The target is a winged helix-turn-helix transcriptional regulator from Actinomycetota.

Target sequence: MTDDALERVGTALADPTRRRILLVLLDRGAYPAELADALGAGRTNISNHLACLRGCGLVRATREGRQVRYELSSPRLAHALADLIDLELEVEQHHNDLDGRG

Starting nanobody, numbered sequentially along the chain: QVQLVESGGGSVQAGGSLRLSCAASGSYISIYYMAWFRQAPGKGREGVAVIHRGPRYADAVKGRFTISQDNAKNTLYLQMNSLKPEDTAMYYCAAGNIVFLSENDLSEDDFSYWGQGTQVTVSS

Co-folded model of the target and the binder:
């Protein structure tokens, strides 16, 4: 499907922990233990999110002996994520006069 | 990853002004927030100013120093006015991943990338 990548990226970005993982990986590749420590999260929680990101094609895993190093799957994804972070969105403010609830 | 290069340091008389610059280069600069730190002789490194959700300053420099960024967002500035001898220090530009920004905002532990520093000397 022509929008399959958009669906995968959208699903990945919906979760705050996956967003934080991707921000670390924009900086550098990392092991799951490093991500867990850096983000203040449980090892199982991080591993589950990495499995999701890998299944969605957003990260790749490389075996390094007993450890597995994760990184973003491509430079194109990294550029796209950086561009999304740079967006300046004009968000309409709610008015009590306009919709009765703010 | 980011590389940081400071410039603009020098010697001035008390009451004078200096403008520091920090050129940032690297990939995905937008994921970093940037700050100025300083280290006086015999002291630890302390936060001076940061831009993240607006400018924030250490109490010792409020009203005298102004942090700003270029429209291109690759250069950080520190305008230092009404300089005092106690402002004498090595000044460092620092960058941290926005994921690690703490509530205390000027902790050096939140910053992973550092420039080489530029010396500021204020004589009485």
């Amino acid at each position: 499907m022509t929008d399959d990548a958009l669906e995968r990226v959208g699903t990945a970005l919906a979760d705050p922990t996956r967003r934080r993982i991707l921000l670390v990986l924009l900086d550098r590749g990392a092991y799951p233990a490093e991500l867990a420590d850096a983000l203040g999260a449980g090892r199982t929680n991080i591993s589950n999110h990495l499995a999701c990101l890998r299944g969605c094609g957003l990260v790749r895993a490389t075996r390094e002996g007993r450890q597995v190093r994760y990184e973003l799957s491509s430079p194109r994804l990294a550029h796209a994520l950086a561009d999304l972070i740079d967006l300046e969105l004009e968000v309409e403010q709610h008015h009590n006069d306009l919709d009765g609830r703010g | 990853q980011v590389q940081l290069v400071e410039s603009g340091g020098g010697s001035v008389q008390a009451g004078g002004s200096l403008r520091l610059s920090c050129a940032a280069s690297g990939s995905y600069i937008s994921i970093y927030y940037m700050a100025w730190f300083r280290q006086a002789p015999g002291k630890g490194r302390e936060g001076v100013a940061v831009i993240h959700r607006g400018p924030r300053y250490a109490d010792a420099v409020k009203g005298r120093f102004t942090i700003s960024q270029d429209n291109a967002k690759n250069t950080l500035y520190l305008q230092m006015n009404s300089l005092k001898p106690e402002d004498t220090a090595m000044y460092y530009c620092a960058a941290g991943n926005i994921v690690f920004l703490s509530e205390n905002d000027l902790s050096e532990d939140d910053f992973s990338y550092w420039g080489q520093g530029t010396q500021v000397t204020v004589s009485s």

Nothing here is measured in a laboratory: every structure and every outcome is a computed prediction.

The binder's Phe100, in CDR3, rests against target Ala38. If we make Phe100→Arg, does predicted binding suffer?

Result: Yes, it suffers, and the starting design remains our baseline. The variant has no reliable pose; a charged side chain probably suits this nonpolar spot less well than a ring.

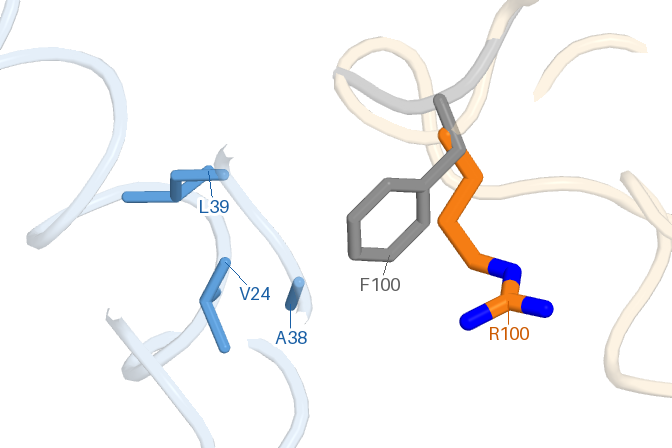
Phe100→Arg near target Val24, Ala38 and Leu39, with the old side chain gray, the new one orange and target residues blue. The close-ups each come from a single predicted structure, whose polar contacts are dashed; the description keeps to bonds found in a majority of the models.

Binder Tyr32, in CDR1, touches and hydrogen-bonds to target Asp27, while Asn97, in CDR3, hydrogen-bonds to the backbone of target Leu23. Is Tyr32→Arg + Asn97→Asp expected to bind less well than the baseline?

Result: Yes, less well. Its placement is uncertain, and disrupting either hydrogen bond could be responsible.

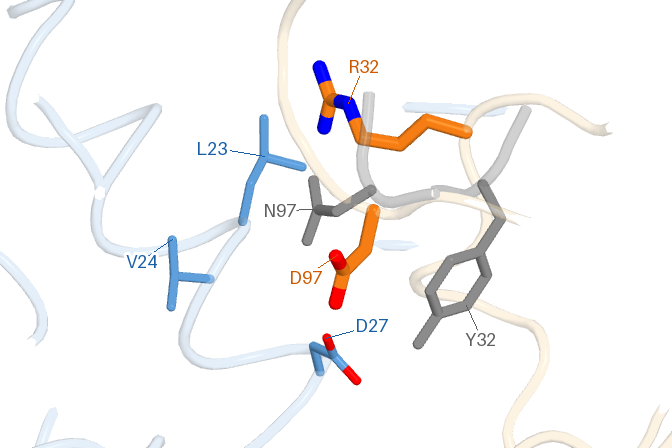
Tyr32→Arg + Asn97→Asp near target Leu23, Val24 and Asp27.

Neither Gly54 in CDR2 nor Phe111 in CDR3 steadily touches the target. Where does Gly54→Asn + Phe111→Tyr belong: stronger predicted binding, weaker, or no change?

Result: Stronger, and both substitutions join the baseline. Neither makes steady contact, but binder Ile31 moves from target Asp27 to Ala82 and Ile85, binder Ser30 trades its hydrogen bond to target Asp86 for packing, and binder Tyr28 leaves target Leu26. The benefit seems indirect and cannot be assigned to either substitution.

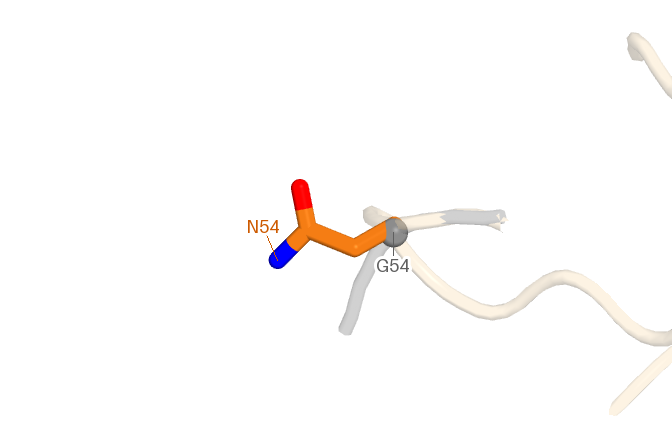
Gly54→Asn, with no target residue close enough to draw.

Binder Tyr32 and Asn97 still hydrogen-bond to the target's Asp27 and Leu23 backbone, respectively. Would Tyr32→Arg + Asn97→Trp hurt modelled binding?

Result: Yes, badly, leaving no dependable pose. Tryptophan may be too bulky for asparagine's place, though its effect is not isolated.

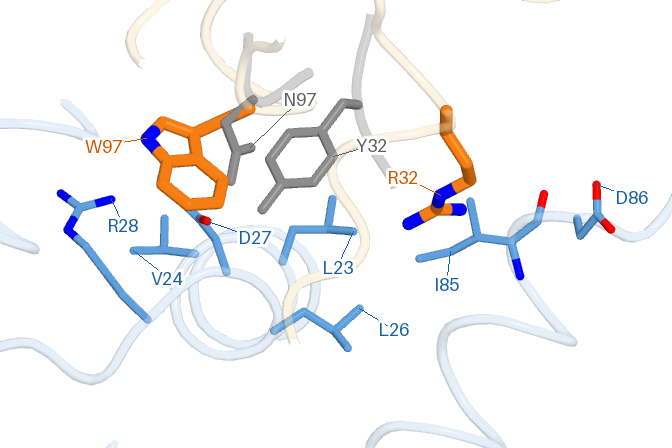
Tyr32→Arg + Asn97→Trp near target Leu23, Leu26 and Asp27.

In this baseline, binder Phe100 lies against target Val24 and Ala38. Is the Phe100→Pro variant predicted to bind less well?

Result: Yes, far less well, and it cannot be placed with confidence. Proline removes the aromatic surface and restricts the backbone, possibly distorting CDR3.

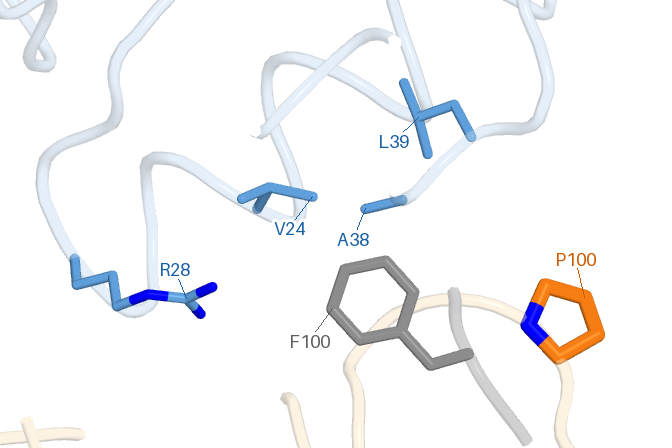
Phe100→Pro near target Val24, Arg28, Ala38 and Leu39.

In CDR1, Ser30 touches target Asp86, and Ile31 sits among target Leu26, Ala82 and Ile85. Does Ser30→Leu + Ile31→Phe make computed binding stronger, weaker or no different?

Result: Much weaker, without a trustworthy pose. Both side chains grow, so crowding is plausible at either position.

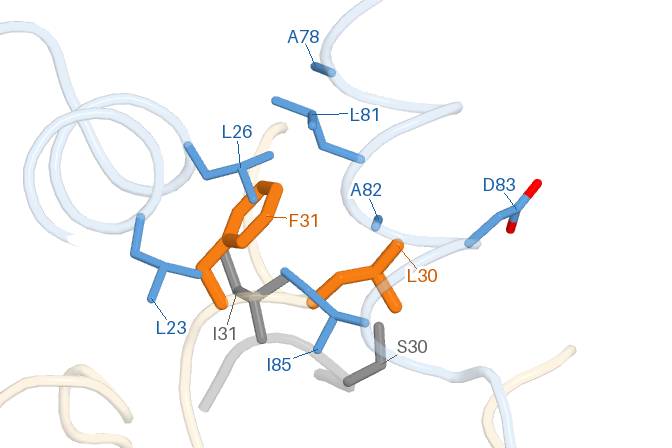
Ser30→Leu + Ile31→Phe near target Leu26, Ala82 and Ile85.

Asn104, in CDR3, has no stable contact with the target. If we make Asn104→Gly, does predicted binding suffer?

Result: No, it improves, and this becomes the baseline. Gly104 makes no stable contact either, but binder Gln1 gains a backbone-to-backbone hydrogen bond with target Asp27, and binder Ile31 returns to Asp27, leaving target Ala82 and Ile85. Glycine's flexibility may let the loop settle more comfortably.

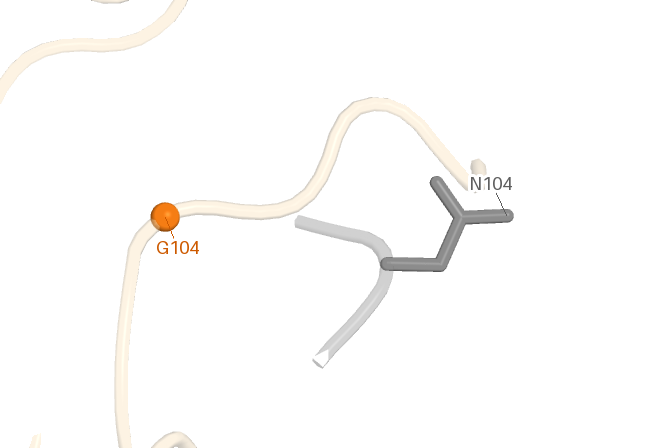
Asn104→Gly, with no target residue near enough to show.

Binder Phe100 now leans on target Ala38. Is Phe100→Val expected to bind less well than the baseline?

Result: Yes, less well. Valine finds no steady contact, and binder Asn97 loses its hydrogen bond to target Leu23, although binder Ile31 regains target Ala82. Being nonpolar is apparently insufficient; the ring's reach probably matters too.

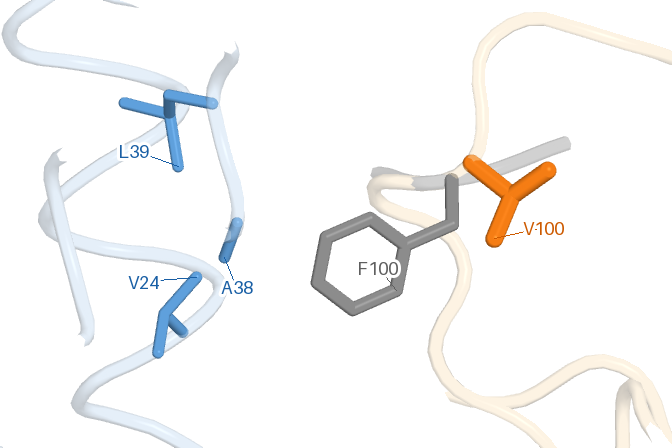
Phe100→Val near target Val24, Ala38 and Leu39.

Binder Ile31 nestles against target Leu26 and Asp27. How would you class Ile31→Tyr: stronger, weaker or unchanged in predicted binding?

Result: Far weaker, with no convincing pose. Both variants with an aromatic residue here fare badly, suggesting limited room.

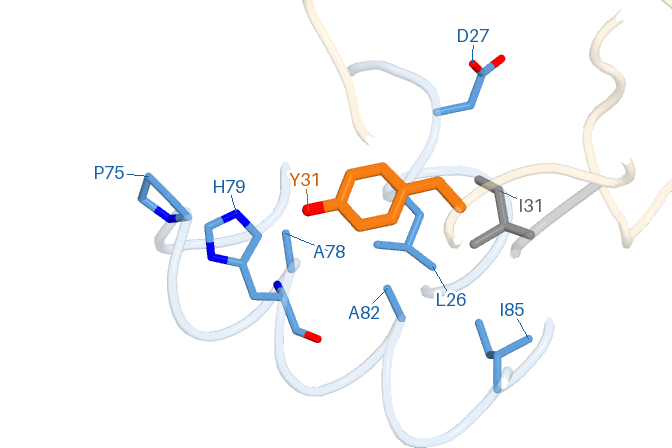
Ile31→Tyr near target Leu26, Asp27, Ala82 and Ile85.

Tyr28, in CDR1, covers target Ala78, His79 and Ala82. Would modelled binding suffer with Tyr28→Lys?

Result: Yes, it would. Lysine keeps target His79 and Ala82 and forms a salt bridge with target Asp83, but loses Ala78; binder Ile31 also picks up Ala82. The new charge pair probably cannot repay the loss of a broad ring against the helix.

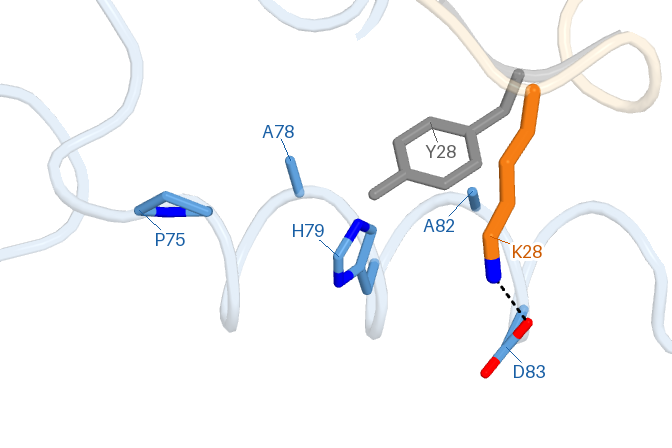
Tyr28→Lys near target Ala78, His79, Ala82 and Asp83.

Gly96, in CDR3, lacks any steady target contact. Is the Gly96→Val variant predicted to bind less well than the baseline?

Result: No, far better, and it is carried forward. Valine also lacks steady contact, while binder Ser27 gains a hydrogen bond to the backbone of target Leu26 and binder Asn71 stops packing against target Asp86. These shifts hardly explain so large a gain; perhaps branched valine steadies CDR3.

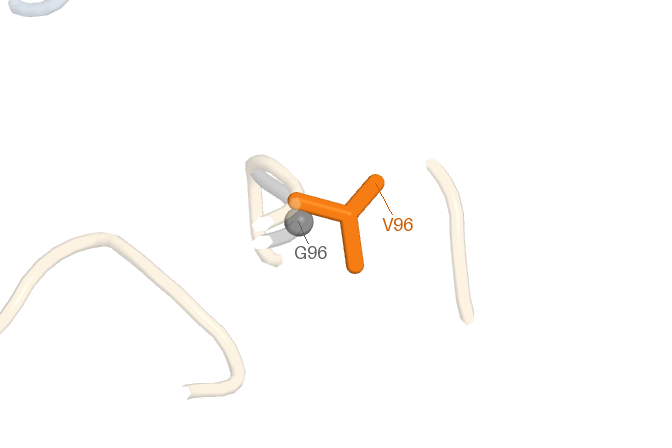
Gly96→Val, with no target residue close enough to draw.

Binder Asn97 hydrogen-bonds to the backbone of target Leu23, and binder Ile98 presses against that same leucine. Is Asn97→Ser + Ile98→Ala a stronger, weaker or equal binder in the prediction?

Result: Much weaker, and its position is unresolved. Both side chains shorten, so either may fail to reach Leu23.

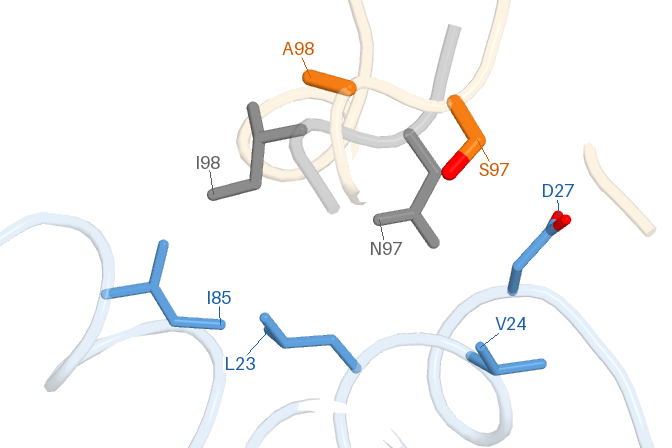
Asn97→Ser + Ile98→Ala near target Leu23, Val24, Asp27 and Ile85.

Binder Ser30 touches target Asp86. Arg53, in CDR2, hydrogen-bonds to the backbones of target Ile85 and Leu87 and forms a salt bridge with target Glu88. Would Ser30→Phe + Arg53→Leu harm predicted binding?

Result: Yes, severely, and no reliable pose emerges. Leucine cannot supply arginine's polar interactions, and phenylalanine may crowd Asp86; their shares are unknown.

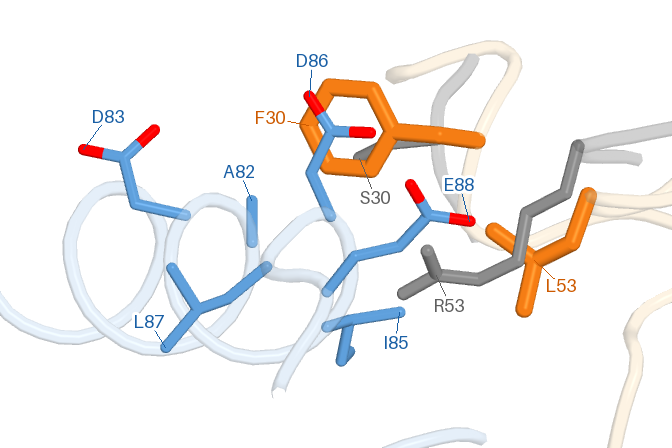
Ser30→Phe + Arg53→Leu near target Ile85, Asp86, Leu87 and Glu88.

Val99, in CDR3, fits against target Arg20 and Leu23. Is Val99→Ile expected to bind less well than the baseline?

Result: Yes, less well. Isoleucine keeps both partners, and binder Ile31 gains contact with target Leu23. The contacts do not explain the decline, though the extra carbon might strain a close fit.

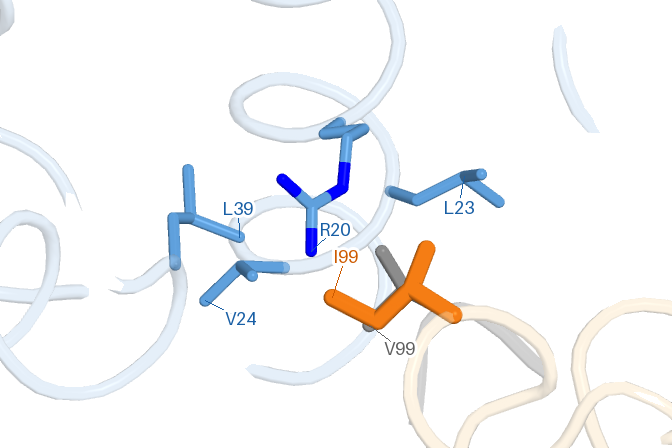
Val99→Ile near target Arg20, Leu23, Val24 and Leu39.

Binder Val99 meets target Arg20 and Leu23, and its neighbour Phe100 meets target Ala38. Where does Val99→Gln + Phe100→Ser fall: stronger computed binding, weaker, or no change?

Result: Far weaker, with no secure placement. Making both residues polar probably undoes the loop's hydrophobic packing.

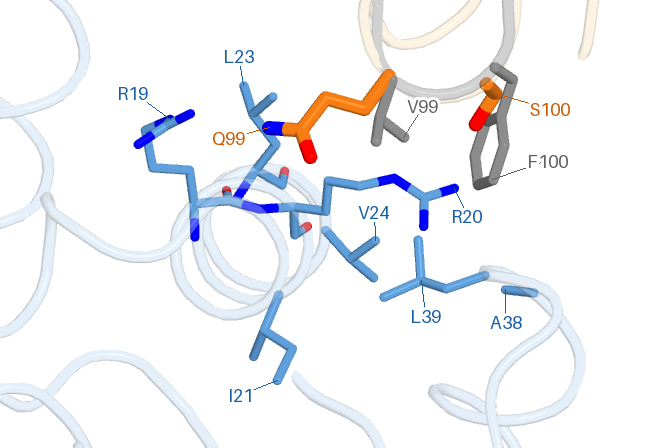
Val99→Gln + Phe100→Ser near target Arg20, Leu23 and Ala38.

Binder Arg53 holds the target's Glu88 and its Ile85 and Leu87 backbones, while Tyr113, in CDR3, touches and hydrogen-bonds to target Asp27. If we make Arg53→Phe + Tyr113→Gln, does predicted binding suffer?

Result: Yes, greatly. Phenylalanine lies against target Asp86, Leu87 and Glu88 without arginine's polar bonds, and glutamine makes no steady contact. Binder Asn71 regains packing with target Asp86, but binder Ser27 loses its bond to target Leu26. The added packing apparently cannot offset the combined losses.

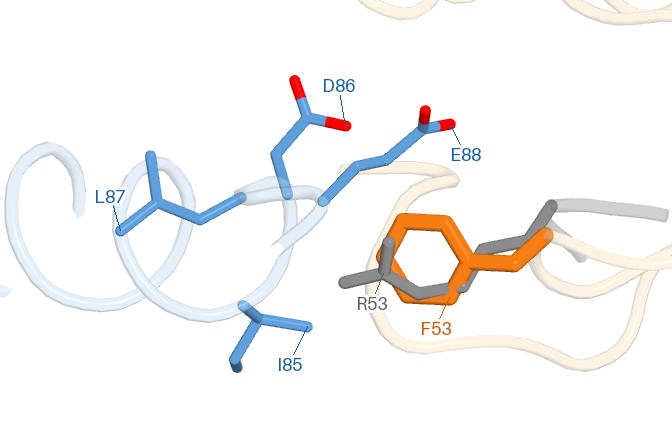
Arg53→Phe near target Ile85, Asp86, Leu87 and Glu88.

Binder Tyr32 offers target Asp27 both packing and a hydrogen bond. Is Tyr32→Asn modelled to bind less well than the baseline?

Result: Yes, far less well, and the pose is uncertain. This time the position is tested alone. Asparagine can form hydrogen bonds, as can arginine, so tyrosine's rigid ring and reach probably matter.

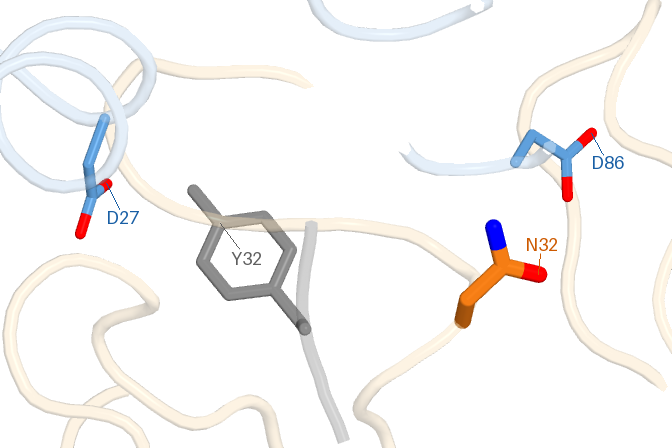
Tyr32→Asn near target Asp27 and Asp86.

Binder Ser30 rests on target Asp86, and binder Tyr113 contacts and hydrogen-bonds to target Asp27. Does Ser30→Gly + Tyr113→Lys leave predicted binding stronger, weaker or unchanged?

Result: Weaker. Glycine only grazes target Ile85, and lysine finds no steady partner despite its complementary charge to Asp27. Binder Gln1 also leaves target Arg28, and binder Tyr28 leaves target Ala78. Either substitution could account for the decline.

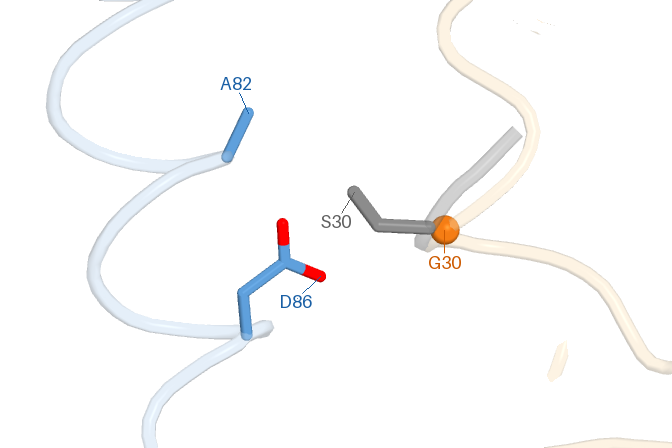
Ser30→Gly near target Ala82 and Asp86.

The best design carries Gly54→Asn + Gly96→Val + Asn104→Gly + Phe111→Tyr. It has a confidently modelled interface and is predicted to bind far better than the start.

Final sequence: QVQLVESGGGSVQAGGSLRLSCAASGSYISIYYMAWFRQAPGKGREGVAVIHRNPRYADAVKGRFTISQDNAKNTLYLQMNSLKPEDTAMYYCAAVNIVFLSEGDLSEDDYSYWGQGTQVTVSS

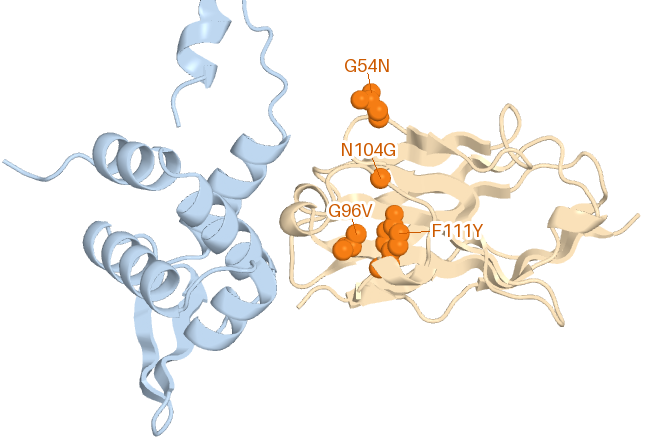
The final complex, with the target pale blue, the binder pale orange and side chains that differ from the start as orange spheres.

So what does this target want? The predictions favor hydrophobic CDR3 residues against target Arg20, Leu23 and Ala38: Ile98, a compact Val99 and an aromatic Phe100, with binder Asn97 bonding to the Leu23 backbone. They favor binder Tyr32 and Tyr113 at target Asp27, binder Tyr28 across the target helix around His79, a small Ser30 and branched Ile31 in CDR1, and binder Arg53 at target Glu88 and the nearby backbone. Support for binder positions 30, 53, 97, 98 and 113 is less direct, since they change only in pairs.

The predictions disfavor trading these rings for charged or small side chains, enlarging binder Ile31 or Val99, and making the hydrophobic CDR3 stretch polar. They favor keeping the contact residues and adjusting loop positions without steady target contact, most clearly with valine at binder position 96 and glycine at 104.